# Designing a nanobody against a putative DNA-binding protein

The target is a putative DNA-binding protein from Sphingomonadaceae.

Target sequence: MQDWHPQDVRAEIRKRGGTLSSLAKQAGVSKQALGAAIDHRASEPIEHVIADFLDLKPHQIWPSRYNAKGRRIRYRSTRDTQVAA

Starting nanobody, numbered sequentially along the chain: QVQLQESGGGLVQAGGSLRLSCAASAADFSSYSLGWYRQAPGKERAAAAAAYSSGSTSAADSVKGRFTISRDNAKNTVYLQMNSLKPEDTAVYYCAAWGRRPTFTFYWGQGTQVTVSS

Structure prediction before any mutation:
Amino acid sequence: MQDWHPQDVRAEIRKRGGTLSSLAKQAGVSKQALGAAIDHRASEPIEHVIADFLDLKPHQIWPSRYNAKGRRIRYRSTRDTQVAA
Amino acid sequence: QVQLQESGGGLVQAGGSLRLSCAASAADFSSYSLGWYRQAPGKERAAAAAAYSSGSTSAADSVKGRFTISRDNAKNTVYLQMNSLKPEDTAVYYCAAWGRRPTFTFYWGQGTQVTVSS
Repeated sequence: MQDWHPQDVRAEIRKRGGTLSSLAKQAGVSKQALGAAIDHRASEPIEHVIADFLDLKPHQIWPSRYNAKGRRIRYRSTRDTQVAA
Repeated sequence: QVQLQESGGGLVQAGGSLRLSCAASAADFSSYSLGWYRQAPGKERAAAAAAYSSGSTSAADSVKGRFTISRDNAKNTVYLQMNSLKPEDTAVYYCAAWGRRPTFTFYWGQGTQVTVSS
């Protein structure tokens, strides 16, 4: 399974009667933050918002970002953050 | 409809702790995802922590290890335990709930001010 193309995510939002602007406004975030979550893995909370809007689980949209149990796969850039997690 | 009422905000010295509570009026509370968002002066509102309906949680990197979100579905309440507070945590904190029933909707509380003095 592959991640949905960012344009497919946007298209499905529109099919469900939404827009990036309207969904961002509802969620109290900027349109830019919403776009960053779609295009890059910038925000797990925004990914959950989008998934809930689409009536899907986040791993159905972004299988590369979530494991089989539905937990978000974290980027580990340093060993120091491992201990705090 | 879901109504959210925050409590527990206030003035606290740096290094201190504060616990925010948010009571929700919801018939099906466990089906909602919940979050604490914050908006500091001159900044965009952003999620600080979230407790999803799936049972998983997340926290922004800037608060990881210091803030803990928890939910009590039996009491229709979500909490934010804030430890090791810093002046940059000063913001209005908003409780949020979102879900799909009857339609996709975000619900917001009025916000509670947290001020961290140095």

All structures and binding effects here come from predictions rather than measurements.

## 1. Tyrosine in place of Trp98

Problem: Trp98, in the binder's CDR3 loop, rests against target Val49 and Asp52 and hydrogen-bonds to the latter. What does tyrosine do here?

Solution: The substitution is predicted to boost binding, and this variant becomes the current lead. Tyr98 keeps those contacts, while binder Tyr37 and Trp108 gain contacts with target Val29 and Gly28, respectively. The smaller ring may let the framework settle closer.

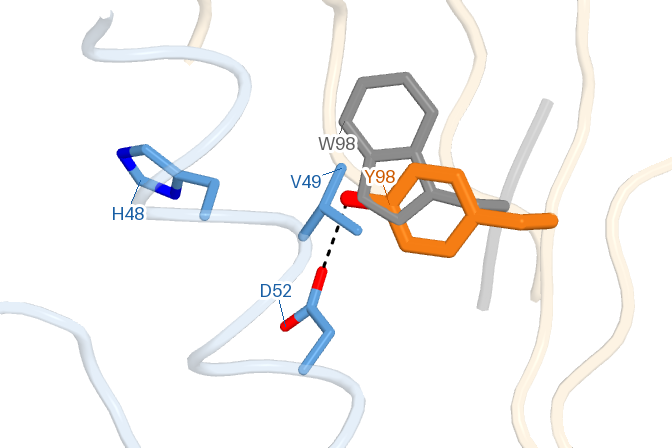
Tyrosine (orange) in place of Trp98 (gray), with target His48, Val49 and Asp52 (blue). Each close-up shows one of several predicted models, with close polar atoms joined by dashes; the discussion ignores those that don't recur across predictions.

## 2. Lysine in place of Arg100

Problem: CDR3's Arg100 touches target Asp52 and Asp55, forming a hydrogen bond to the former's backbone and a salt bridge to the latter. How does lysine compare?

Solution: Predicted affinity is higher, and lysine is carried forward. Lys100 keeps the salt bridge and still touches Asp52, but lacks the hydrogen bond. The contacts do not explain the gain.

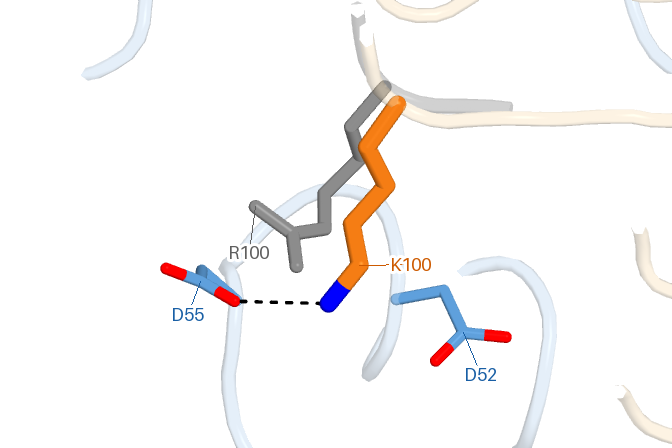
Lysine in place of Arg100, with target Asp52 and Asp55.

## 3. Isoleucine in place of Phe104

Problem: CDR3's Phe104 nestles among target Leu23, Val49, Asp52 and Phe53, its backbone hydrogen-bonding to Gln26. What happens with isoleucine?

Solution: This variant is predicted to bind more weakly than the current lead. Ile104 reaches only Asp52 and Phe53, and binder Trp108 loses its hydrogen bond to target Gln26. Poorer filling of the hydrophobic patch probably outweighs a new salt bridge between binder Lys64 and target Glu44.

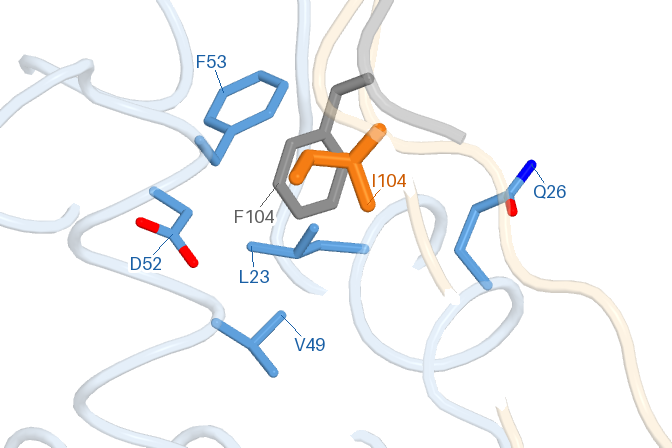
Isoleucine in place of Phe104, with target Leu23, Gln26, Val49, Asp52 and Phe53.

## 4. Serine in place of Tyr98

Problem: Binder Tyr98 lies against target Val49 and hydrogen-bonds to Asp52. What if serine supplies the hydroxyl?

Solution: The substitution is computed to be strongly unfavorable. No reliable pose emerges; serine is probably too short to replace the ring's packing.

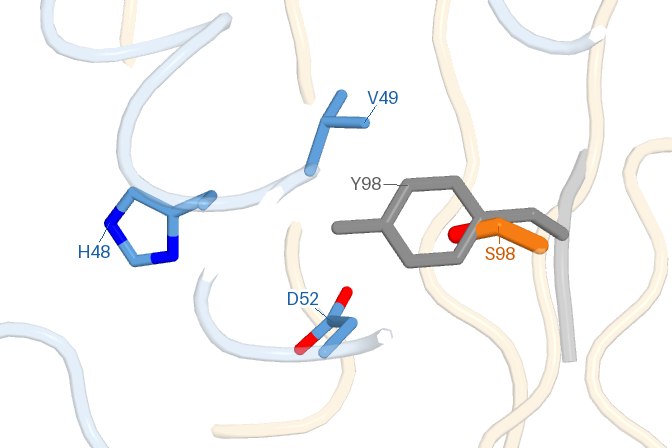
Serine in place of Tyr98, with target His48, Val49 and Asp52.

## 5. Aspartate in place of Tyr98

Problem: How does aspartate fare where binder Tyr98 meets target Val49 and Asp52?

Solution: Predicted affinity is far lower than the current lead's. The binding geometry is uncertain, but aspartate removes the ring and may repel Asp52.

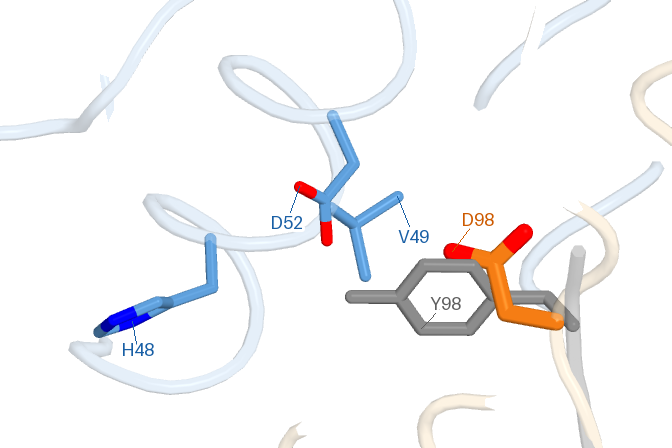
Aspartate in place of Tyr98, overlaid on the earlier pose with target His48, Val49 and Asp52.

## 6. Leucine in place of Phe104

Problem: Binder Phe104 contacts target Leu23, Val49, Asp52 and Phe53. What about leucine, which branches farther from the backbone than isoleucine?

Solution: Leucine is expected to reduce affinity sharply, and the complex cannot be modelled with confidence. Both aliphatic replacements suggest that this patch needs the ring's size and shape as well as hydrophobicity.

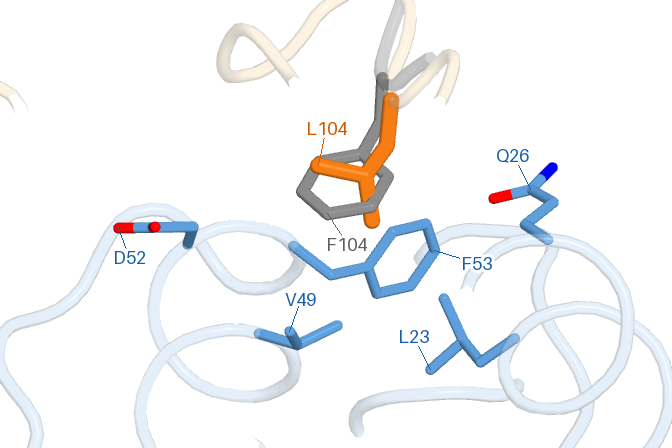
Leucine in place of Phe104, with target Leu23, Gln26, Val49, Asp52 and Phe53.

## 7. Tryptophan in place of Tyr98

Problem: Binder Tyr98 touches target Val49 and hydrogen-bonds to Asp52. With Lys100 now in the binder, what does restoring tryptophan do?

Solution: It is predicted to diminish binding greatly. Trp98 makes the same contacts, but binder Phe104 leaves target Val49 and trades its hydrogen bond to Gln26 for simple packing. The bulkier ring may disturb the rest of CDR3.

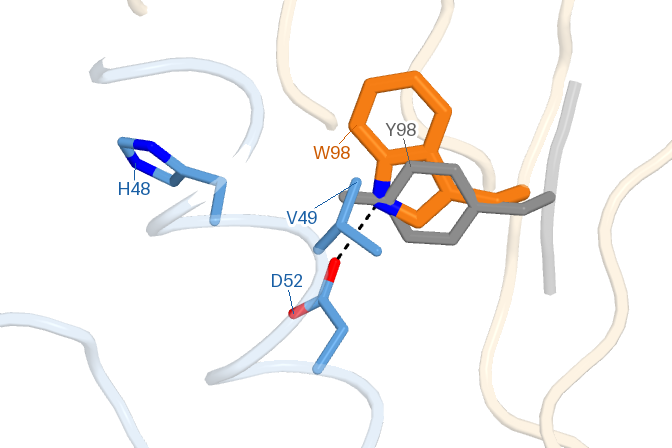
Tryptophan in place of Tyr98, with target His48, Val49 and Asp52.

## 8. Valine in place of Tyr52

Problem: Tyr52, in the binder's CDR2, leans on target His48 and hydrogen-bonds to it. What follows from substituting valine?

Solution: The variant is predicted to bind far more weakly. Val52 still touches His48 but cannot make the hydrogen bond. Losing that bond and the ring apparently outweighs new contacts from binder Ala50 and Lys64 to target Pro45 and Glu44, respectively.

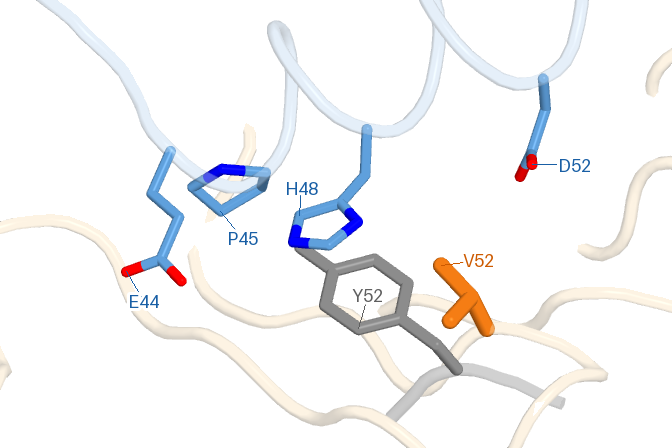
Valine in place of Tyr52, with target Glu44, Pro45, His48 and Asp52.

## 9. Arginine in place of Ser58

Problem: CDR2's Ser58 sits against target Glu44. How does arginine fare beside this acidic residue?

Solution: Arginine is computed to be highly unfavorable, leaving no dependable pose. Despite the complementary charge, there may be too little room for it.

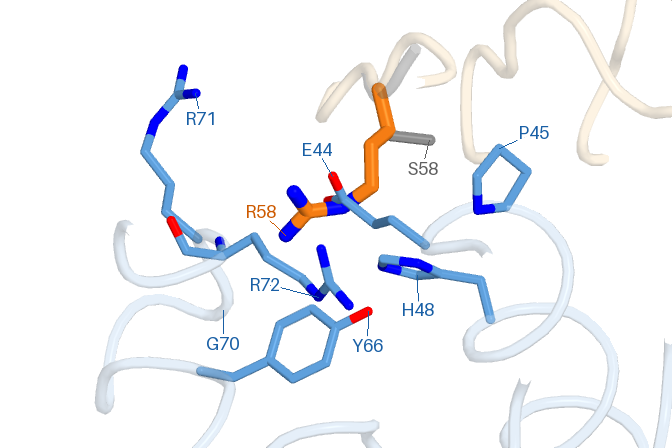
Arginine in place of Ser58, overlaid on the earlier pose with target Glu44, Pro45, His48, Tyr66 and Arg72.

## 10. Isoleucine in place of Phe106

Problem: CDR3's Phe106 covers target Gln26, Ala27 and Val49, and its backbone hydrogen-bonds to Gln26. What does isoleucine change?

Solution: Predicted affinity is much lower, and the binder's placement becomes uncertain. A shorter, branched side chain probably cannot span the same surface.

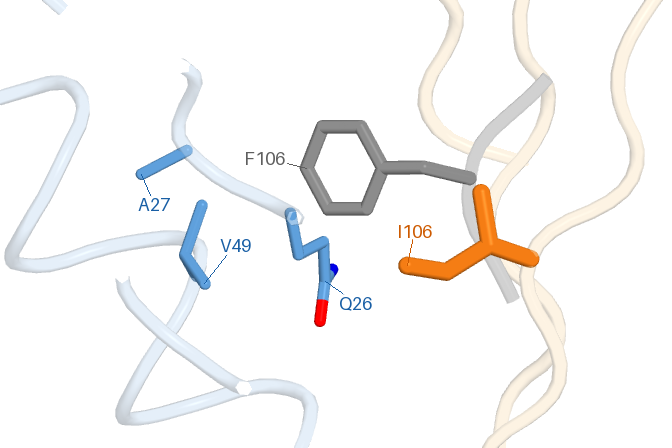
Isoleucine in place of Phe106, with target Gln26, Ala27 and Val49.

## 11. Glutamate in place of Tyr98

Problem: Glutamate reaches farther than aspartate. What happens when it replaces binder Tyr98 against target Val49 and Asp52?

Solution: It is expected to reduce affinity severely. No trustworthy pose results, and the extra length presumably remedies neither the missing ring nor the like charge near Asp52.

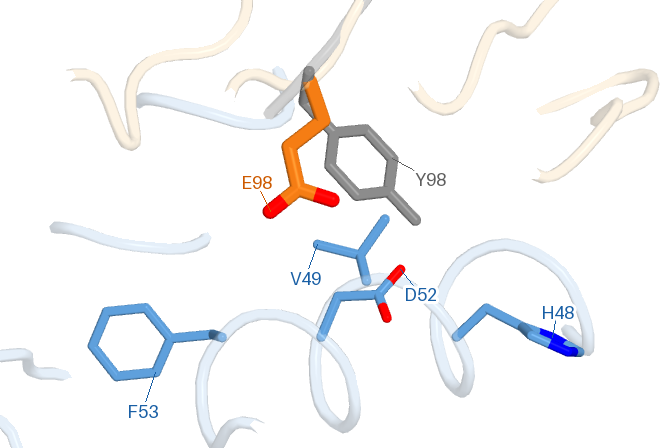
Glutamate in place of Tyr98, overlaid on the earlier pose with target His48, Val49, Asp52 and Phe53.

## 12. Lysine in place of Ser58

Problem: Binder Ser58 touches target Glu44. What about lysine, a slimmer cation than arginine?

Solution: Lysine is predicted to diminish binding steeply, with no well-defined complex. Crowding is again a plausible cause.

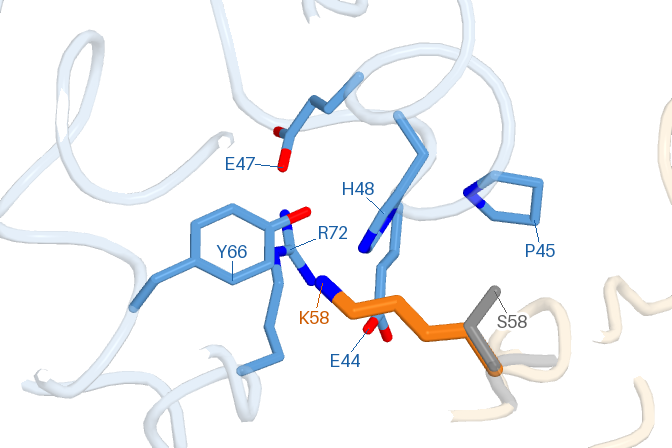
Lysine in place of Ser58, overlaid on the earlier pose with target Glu44, Pro45, Glu47 and His48.

## 13. Alanine in place of Lys100

Problem: Binder Lys100 touches target Asp52 and forms a salt bridge with Asp55. What does trimming it to alanine do?

Solution: The variant is predicted to bind much more weakly. Ala100 only grazes the two aspartates. Binder Tyr52 and Phe106 also lose their hydrogen bonds, and Phe104 loses contact with target Val49, suggesting that the salt bridge steadies the wider interface.

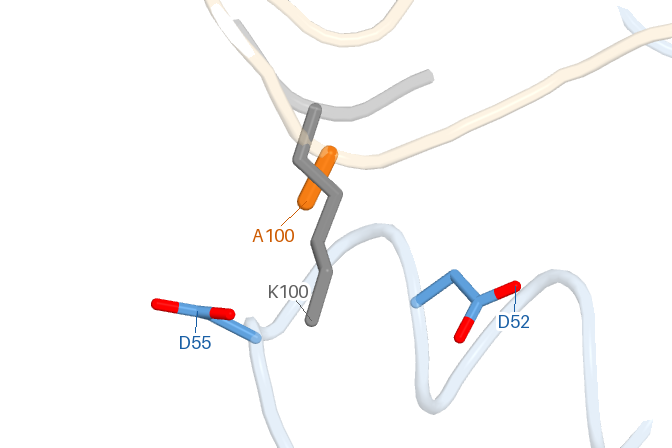
Alanine in place of Lys100, with target Asp52 and Asp55.

## 14. Asparagine in place of Ser33

Problem: Ser33, in the binder's CDR1, makes only faint contact with target Asp52. How does asparagine compare?

Solution: It is expected to enhance affinity, and joins Tyr98 and Lys100 in the current lead. Asn33 hydrogen-bonds to Asp52, probably because its amide reaches farther than serine's hydroxyl. Binder Lys64 also gains a salt bridge with target Glu44.

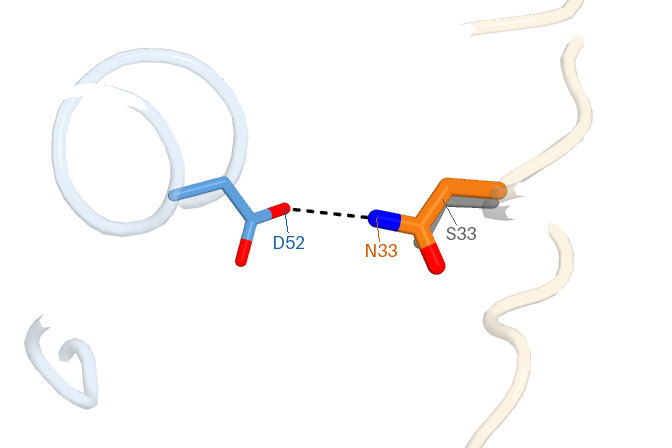
Asparagine in place of Ser33, with target Asp52.

## 15. Isoleucine in place of Tyr52

Problem: Binder Tyr52 still touches and hydrogen-bonds to target His48. What does isoleucine, one carbon larger than valine, do here?

Solution: Predicted affinity is far lower than the current lead's. Ile52 touches His48 without a hydrogen bond, and binder Lys100 loses its packing against target Asp52. As with valine, the missing hydroxyl and ring are the likely cause.

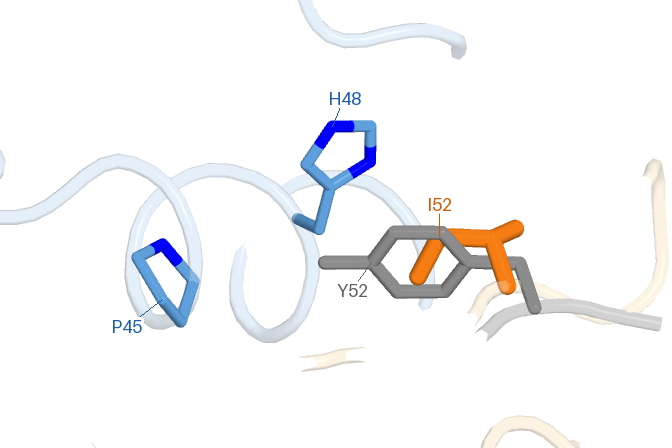
Isoleucine in place of Tyr52, with target Pro45 and His48.

## 16. Valine in place of Ser58

Problem: What happens when compact, uncharged valine replaces binder Ser58 against target Glu44?

Solution: The substitution is computed to be very unfavorable, although Val58 touches target Pro45 and His48 as well as Glu44, and the binder's own Glu44 now meets target Ser30. The added contacts do not explain the loss, though all three replacements suggest a site suited to a small polar residue.

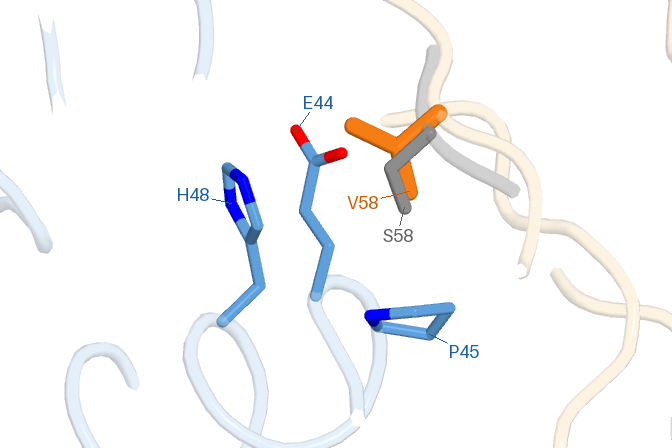
Valine in place of Ser58, with target Glu44, Pro45 and His48.

## What this target wants from a binder

The best design is variant 14, with asparagine in place of Ser33, tyrosine in place of Trp98 and lysine in place of Arg100. It is predicted to bind far more tightly than the starting nanobody, through a confidently modelled interface.

Final sequence: QVQLQESGGGLVQAGGSLRLSCAASAADFSSYNLGWYRQAPGKERAAAAAAYSSGSTSAADSVKGRFTISRDNAKNTVYLQMNSLKPEDTAVYYCAAYGKRPTFTFYWGQGTQVTVSS

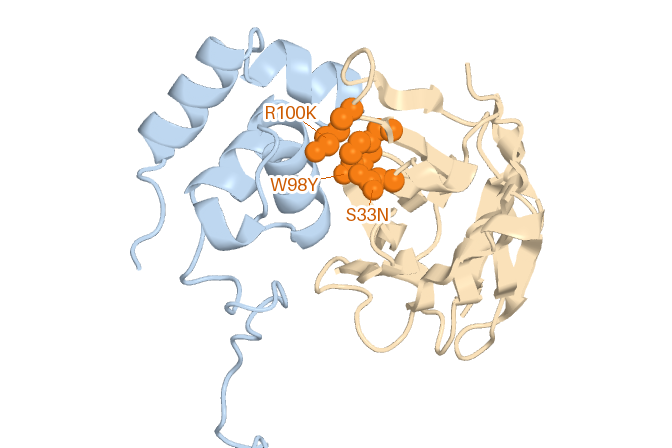
The final complex, with the target pale blue, the binder pale orange and the substituted side chains as orange spheres.

The predictions favor three aromatic CDR3 residues around target Val49: tyrosine at 98, which also hydrogen-bonds to Asp52, and phenylalanines at 104 and 106. Around this core they favor polar partners, with binder Asn33 meeting target Asp52, binder Lys100 meeting target Asp55, and binder Tyr52 meeting target His48. At binder position 58, small, polar serine fares best among the residues tried.

They disfavor aliphatic replacements for the binder's rings at 52, 104 and 106; serine, acidic residues or tryptophan at 98; removing the positive side chain at 100; and added bulk at 58, even when it offers an opposite charge or more contacts.